# Reviewing a nanobody interface on the flavoprotein FprA

The nanobody covers a patch of Type A flavoprotein FprA from Syntrophoarchaeum made up of an exposed loop, the helix at the end of the chain, and the edge of a second helix. The target sequence may represent just one domain of the protein. All structures here are computed, and every shift in binding is a prediction rather than a measurement.

Target: MTKVLVVYYSRTKNTERMAEAIAEGVESAGSEAILKSVYSVNNDDVLAADAIIAGTPTQNKRVPSKMMSFINGLNDLELDGKLGASFGSYGWSGEAVGILNSELEKIGIKLAGKGLRIKRTPKDKDLDRCRELGRTVVEAAS

Starting nanobody: EVQLVESGGGVVQPGGSLRLSCVASRIDVEDSTIAWYRQTPGNQRDWLATILLRGNTAYADSVKGRFTVSRDNAKNTVYLQMNSLRPEDTALYYCRDVDTTYWGQGTLVTVSS

Co-folded model of the target and the binder:
Amino acid sequence: MTKVLVVYYSRTKNTERMAEAIAEGVESAGSEAILKSVYSVNNDDVLAADAIIAGTPTQNKRVPSKMMSFINGLNDLELDGKLGASFGSYGWSGEAVGILNSELEKIGIKLAGKGLRIKRTPKDKDLDRCRELGRTVVEAAS
Amino acid sequence: EVQLVESGGGVVQPGGSLRLSCVASRIDVEDSTIAWYRQTPGNQRDWLATILLRGNTAYADSVKGRFTVSRDNAKNTVYLQMNSLRPEDTALYYCRDVDTTYWGQGTLVTVSS
């Protein structure tokens, strides 16, 4: 059974709500979702997952430092062949999702898409898109 | 606005082959993840195959070994080659850029004697 790690940093609950919906999408596609904040995720979670979906808000046009520390730590692991995707909320410009995608690819993780960006508070249609991202990752990890 | 147009459907006998086309506008297929789905009346769309941003592919078990997804970046087109077709492959076929919510009109494939 495919295991999908959904790992997130969230300050205002917006990115957390997105992560929860992505996990719902993963499970609706018949796969196991492992949902963790960056404060609780460990190397065993990452190594066990067939796919890693990383989420962050944009902070000053950048990826928040805690999420970047997690990403940098991935260089210590053998992650070849794993699938990845990124997501997050933003207020102004939303650069962090694209940066996160680029960093995942540099590590050797294959990207399922260009990342899902939601401006401000996710609405019902935005949460549906999050569920679809989860399903898309399960499909592409097959 | 992104648009993907499906074509190449038709009537074919069991055991036959068809190649479906998915022509994209306003995106480059080279830098997109494109997936194929099919739908029969009264049912949800079923995922069939995906081609990732960098060209890796994935297939549903029901079509693995019979269907092949590929792309031609110069024509901005993704293909679904369907071989060894069966009556249960009869459906309306769609392609989609997974980063968008767009769905096209689809192309009808009928497999019958």
């Amino acid at each position: 059974m495919t295991k999908v790690l959904v790992v997130y940093y969230s300050r205002t609950k917006n990115t957390e709500r997105m992560a929860e919906a992505i996990a719902e999408g993963v499970e609706s596609a018949g796969s196991e979702a492992i949902l963790k904040s960056v404060y609780s995720v460990n190397n065993d979670d990452v190594l066990a997952a067939d796919a890693i979906i990383a989420g962050t808000p944009t902070q000053n046009k950048r990826v928040p430092s805690k999420m970047m520390s997690f990403i940098n730590g991935l260089n210590d692991l053998e992650l070849d062949g794993k699938l990845g995707a990124s997501f997050g909320s933003y207020g102004w410009s939303g650069e962090a999702v694209g940066i996160l995608n680029s960093e995942l690819e540099k590590i050797g993780i294959k990207l399922a898409g260009k990342g899902l960006r939601i401006k401000r508070t996710p609405k019902d249609k935005d949460l549906d898109r999050c569920r679809e991202l989860g399903r898309t990752v399960v499909e592409a990890a097959s | 606005e992104v648009q993907l147009v499906e074509s190449g459907g038709g009537v074919v006998q069991p055991g036959g082959s068809l190649r479906l086309s998915c022509v994209a506008s306003r995106i480059d297929v080279e830098d997109s993840t494109i997936a194929w789905y099919r739908q029969t009346p009264g049912n949800q769309r079923d995922w069939l195959a995906t081609i990732l941003l960098r060209g890796n592919t994935a297939y549903a078990d029901s079509v693995k070994g019979r269907f092949t997804v590929s792309r031609d970046n110069a024509k901005n087109t993704v293909y679904l080659q369907m071989n060894s077709l069966r009556p249960e492959d009869t459906a309306l076929y769609y392609c989609r850029d997974v980063d968008t919510t767009y769905w096209g009109q689809g192309t009808l494939v009928t497999v019958s004697s």

Numbering is sequential along each chain and follows no antibody scheme. At the start, all three of the binder's CDR loops touch the target's K110–K114 stretch. CDR2 also reaches target E105, while CDR3 and framework residues Y37 and W47 lie along the terminal helix. Each variant makes one edit to the working design, the best one so far.

## T33G

Binder T33, in CDR1, packs against target A112 and hydrogen-bonds to its backbone. Replacing it with glycine gives a predicted gain, and the edit enters the working design.

G33 only grazes A112, but binder L53 gains a backbone-to-backbone hydrogen bond with target L111, and the bond to target K114 passes from binder D31 to S32. Removing the side chain probably lets the two backbones settle together more favorably.

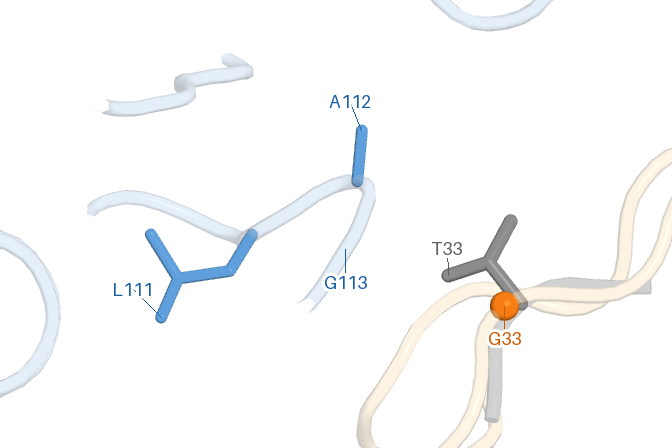
T33G beside target L111, A112 and G113, with the old side chain in gray, the new residue in orange and the target in blue. Each close-up shows one of several predicted models, with close polar atoms joined by dashes; the discussion ignores those that don't recur across predictions.

## V98I

In CDR3, binder V98 rests on T136 of the target's terminal helix. Isoleucine, one carbon larger, underperforms in silico and is set aside.

I98 touches A112 as well as T136, but the binder's S32–K114 and L53–L111 hydrogen bonds disappear. The added bulk may nudge the binder away from the target loop.

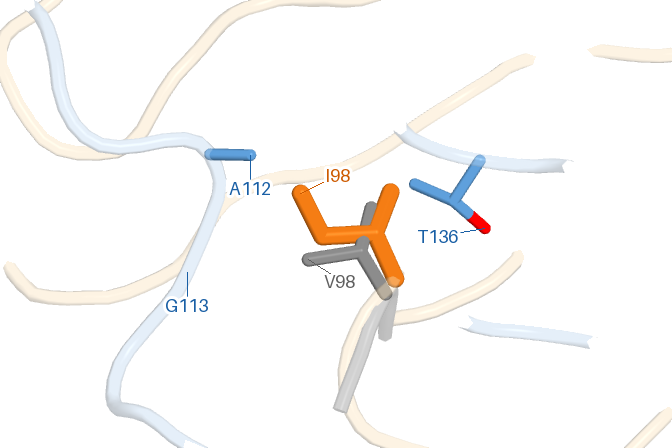
V98I with target A112, G113 and T136.

## S32K

Binder S32, in CDR1, hydrogen-bonds to target K114. With lysine here, the variant is a poorer predicted binder, so serine stays.

K32 finds no stable partner, and binder D99 stops packing against K114. A long, positive side chain is plausibly a poor substitute for a small hydroxyl-bearing one beside a target lysine.

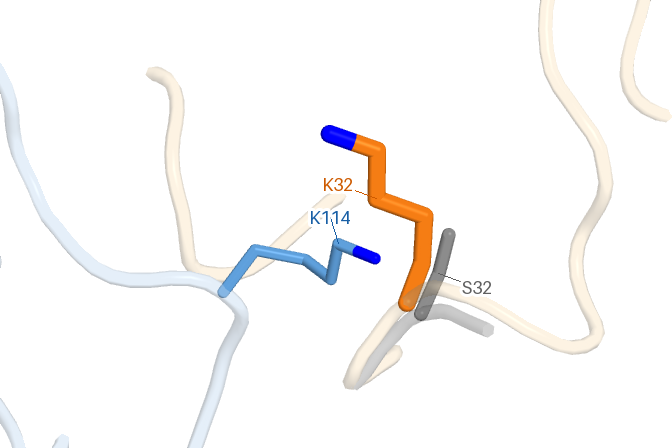
S32K and target K114.

## D99E

Binder D99, in CDR3, lies against target G113 and K114, forming a salt bridge with K114 and a hydrogen bond to its backbone. Lengthening it to glutamate has a positive predicted effect, and the edit is carried forward with T33G.

E99 hydrogen-bonds to the backbone of both K114 and G115, packs against G113, G115 and L116, and bonds to target R129 through its own backbone. The extra methylene seems to let the carboxylate reach further along the loop's exposed backbone. That apparently outweighs losing the salt bridge and the S32–K114 bond.

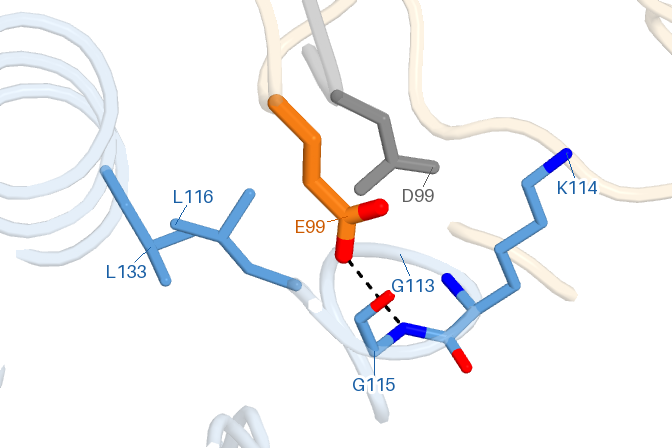
D99E among target G113, K114, G115, L116 and L133.

## L53V

Binder L53, in CDR2, covers target L111, G113 and K114 and shares a backbone hydrogen bond with L111. Shortening it to valine brings a large predicted loss, and leucine is kept.

The backbone bond survives, but V53 packs only against G113. Leucine's reach across the loop therefore appears to matter in its own right.

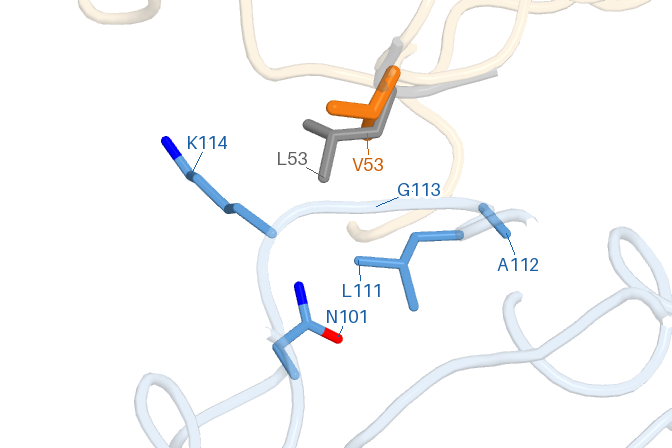
L53V with target N101 and L111 through K114.

## V98L

In the current working design, binder V98 sits against both A112 and T136 of the target. The leucine variant is predicted to bind far more weakly and is dropped.

No reliable binding pose emerges, so its contacts cannot be read. Together with isoleucine, it suggests that there is little spare room between the target's loop and helix.

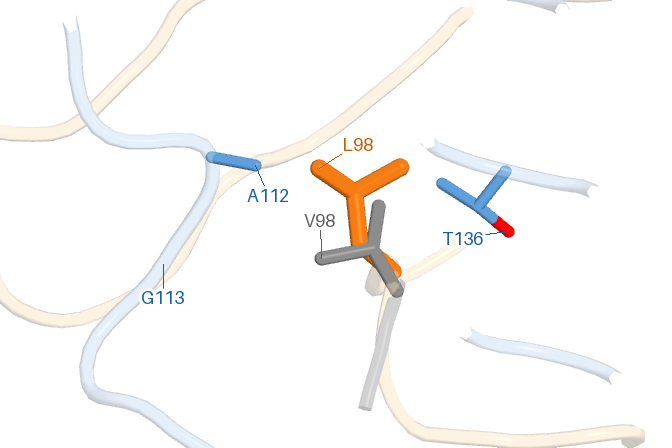
V98L with target A112, G113 and T136.

## D31R

Binder D31, in CDR1, now only brushes target K114. Reversing its charge with arginine leaves predicted binding essentially unchanged, and aspartate remains.

R31 is just as marginal a contact. The position probably lies too far out for its charge to count.

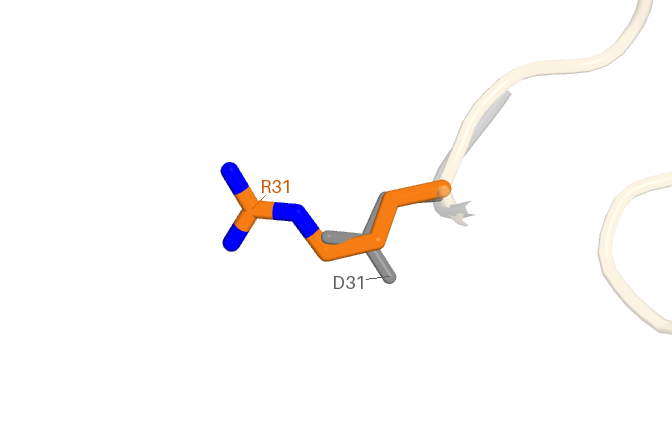
D31R, with no target residue close enough to be drawn.

## L52I

Binder L52, in CDR2, makes hydrophobic contact with target L83 and A112. Its isomer isoleucine produces a predicted loss and is not adopted.

I52 touches K110, L111 and A112 but no longer L83. Moving the branch closer to the backbone seems to redirect the side chain away from a useful nonpolar partner.

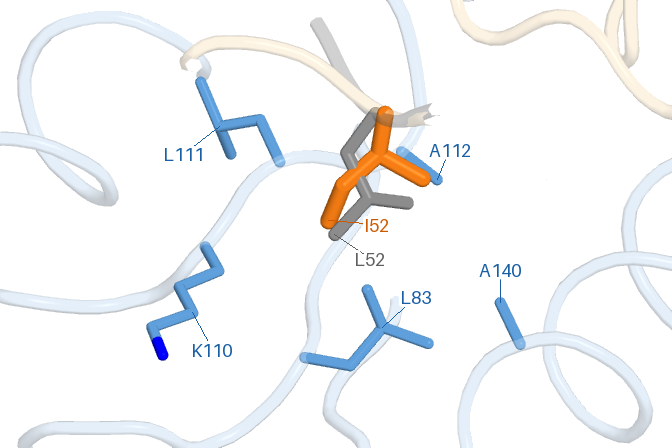
L52I among target L83, K110, L111, A112 and A140.

## R54H

Binder R54, in CDR2, lies along target E105 and forms a salt bridge with it. Histidine in its place underperforms in silico, so arginine stays.

H54 still hydrogen-bonds to E105, but the salt bridge and packing are gone. Shorter and mostly uncharged, histidine probably replaces only part of what arginine offers.

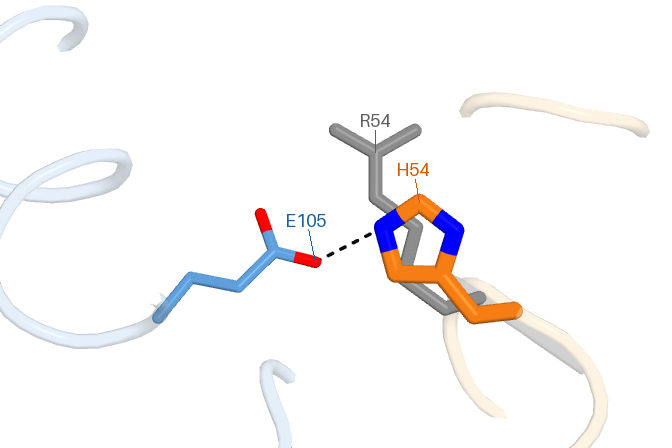
R54H and target E105.

## R54I

Isoleucine now replaces the same arginine, the salt-bridge partner of target E105. The predicted effect is strongly negative, and the working design is unchanged.

The complex cannot be modelled with confidence. A likely cause is that a hydrocarbon side chain gives the glutamate neither an opposite charge nor a hydrogen bond.

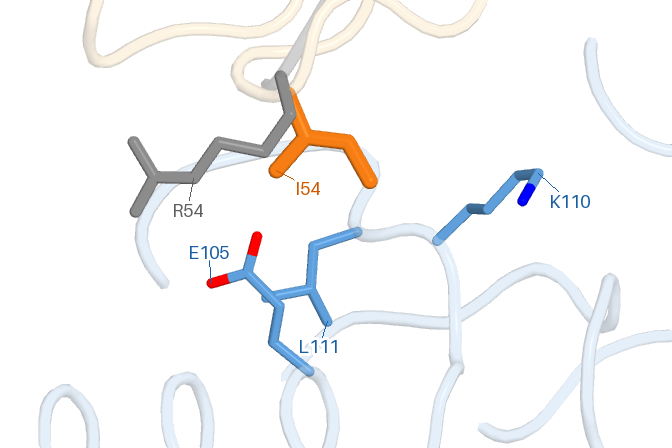
R54I laid onto the earlier design's pose, with target E105, K110 and L111.

## T100S

Binder T100, in CDR3, makes only glancing contact with target R129 and E132. Serine yields neither a clear predicted gain nor a loss, and threonine is retained.

S100 just skims E132. The deleted methyl group appears to contribute little.

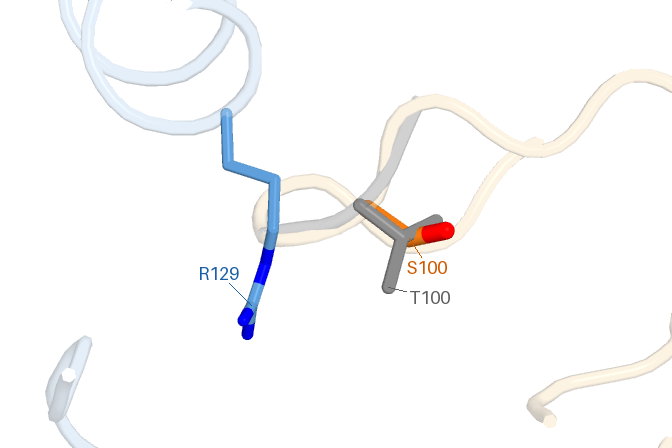
T100S and target R129.

## S32V

Since D99E, binder S32 has had no steady contact with the target. Changing it to valine makes a poorer predicted binder, and the edit is discarded.

V32 has no steady contact either, while the binder's W47–A140 and L53–K114 contacts lapse. The contacts offer no clear explanation. Since lysine also fares worse, serine may help maintain the shape of CDR1.

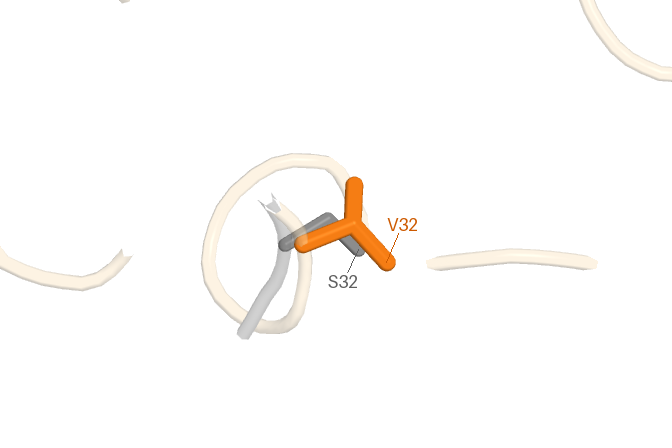
S32V, with no target residue near enough to be drawn.

## R54S

Here binder R54, which packs and pairs with target E105, becomes a small, polar serine. The variant is predicted to bind much more weakly and is rejected.

No dependable pose is found. Serine is presumably too short to reach E105, so polarity alone is not enough. Histidine, which keeps a hydrogen bond to the glutamate, suffers least of the three replacements.

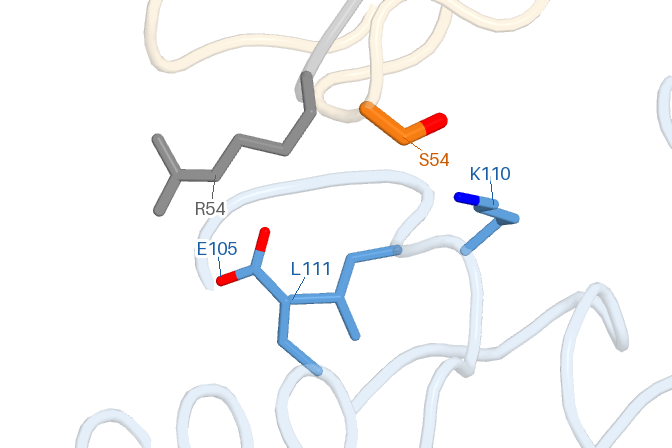
R54S with target E105, K110 and L111.

## D31F

Binder D31, at the fringe of target K114, is exchanged for phenylalanine. The variant performs about the same in silico and is not carried forward.

The ring scarcely meets K114, and L53 loses its contact with that lysine at no evident cost. Acidic, basic and aromatic residues all fare alike here, as expected of a peripheral position.

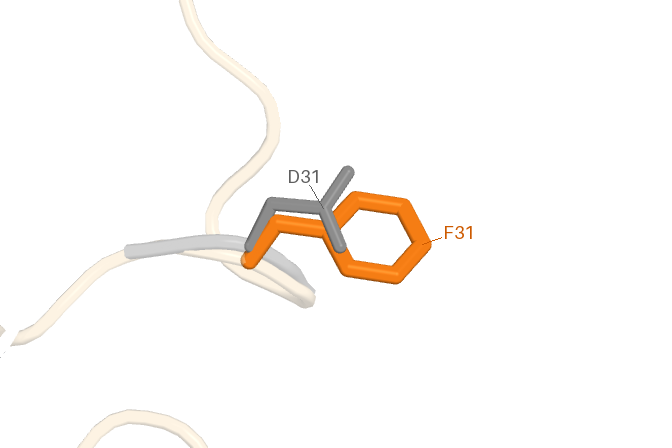
D31F, with no target residue within drawing range.

## R96K

Binder R96, in CDR3, pairs with target E132 in the starting design, but in the working design it hydrogen-bonds to T136 instead. Lysine outperforms it in silico and joins the working design.

K96 restores both the packing and the salt bridge with E132. Binder V98 also gains a backbone hydrogen bond to T136, and T50 replaces W47 against target A140. With the charge unchanged, the benefit probably comes from lysine's shorter, slimmer shape fitting the helix better.

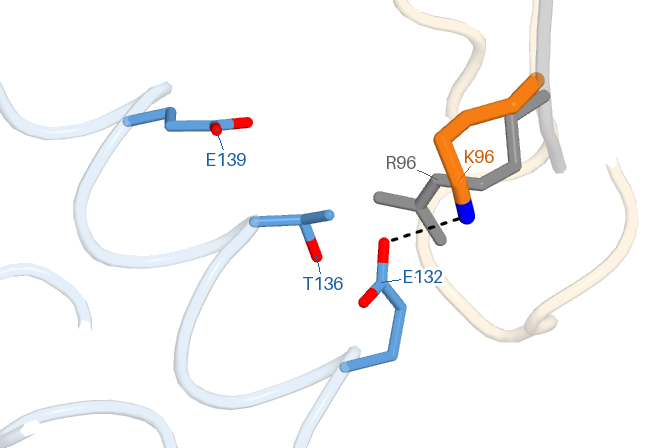
R96K beside target E132, T136 and E139.

## V98W

Binder V98 packs against target A112 and T136 and now bonds to T136 through its backbone. Tryptophan causes a large predicted loss, so valine stays.

W98 keeps those contacts, reaches V137 and A140, and hydrogen-bonds to the backbone of A112. However, binder E99 loses its packing on G113 and its bond to the K114 backbone, though it gains a salt bridge with R129. Binder T50 also leaves A140. As with the other enlargements here, bulk seems to disturb the surrounding fit by more than any new contacts repay.

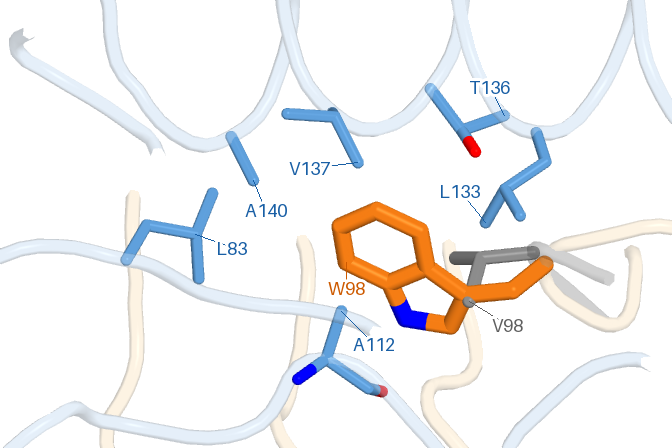
V98W among target L83, A112, L133, T136, V137 and A140.

## The resulting design

The best design combines T33G, D99E and R96K. It is predicted to bind far more tightly than the starting nanobody, and its interface is modelled with confidence.

Final sequence: EVQLVESGGGVVQPGGSLRLSCVASRIDVEDSGIAWYRQTPGNQRDWLATILLRGNTAYADSVKGRFTVSRDNAKNTVYLQMNSLRPEDTALYYCKDVETTYWGQGTLVTVSS

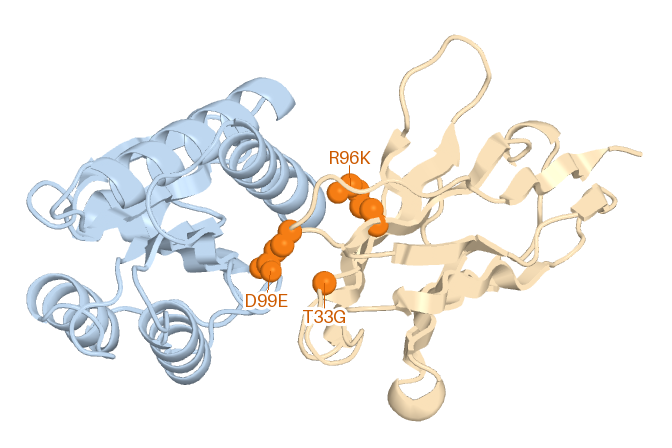
The whole final complex, with the target in pale blue, the binder in pale orange and the side chains that differ from the start as orange spheres.

## What this target wants from a binder

The predictions favor a close fit to the backbone of the target's L111–G115 loop. On the binder, that means glycine at 33, which in the final model bonds backbone to backbone with A112, and glutamate at 99 to reach the backbone of K114 and G115. Leucine is preferred at 53 to cover the loop and at 52 to reach target L83. Position 98, between A112 and T136, does best with compact valine.

They also favor positive partners for two target glutamates: arginine at binder position 54 for E105, and lysine at 96 for E132. Binder Y37 and W47 meet target E139, and T101 lies against D128, R129 and E132, but these positions remain untested.

The changes to avoid, by these predictions, are enlarging V98, removing the charge of R54, putting valine at 53 or isoleucine at 52, and replacing S32 with lysine or valine. Positions 31 and 100 tolerate the substitutions tried but show no predicted gain from them.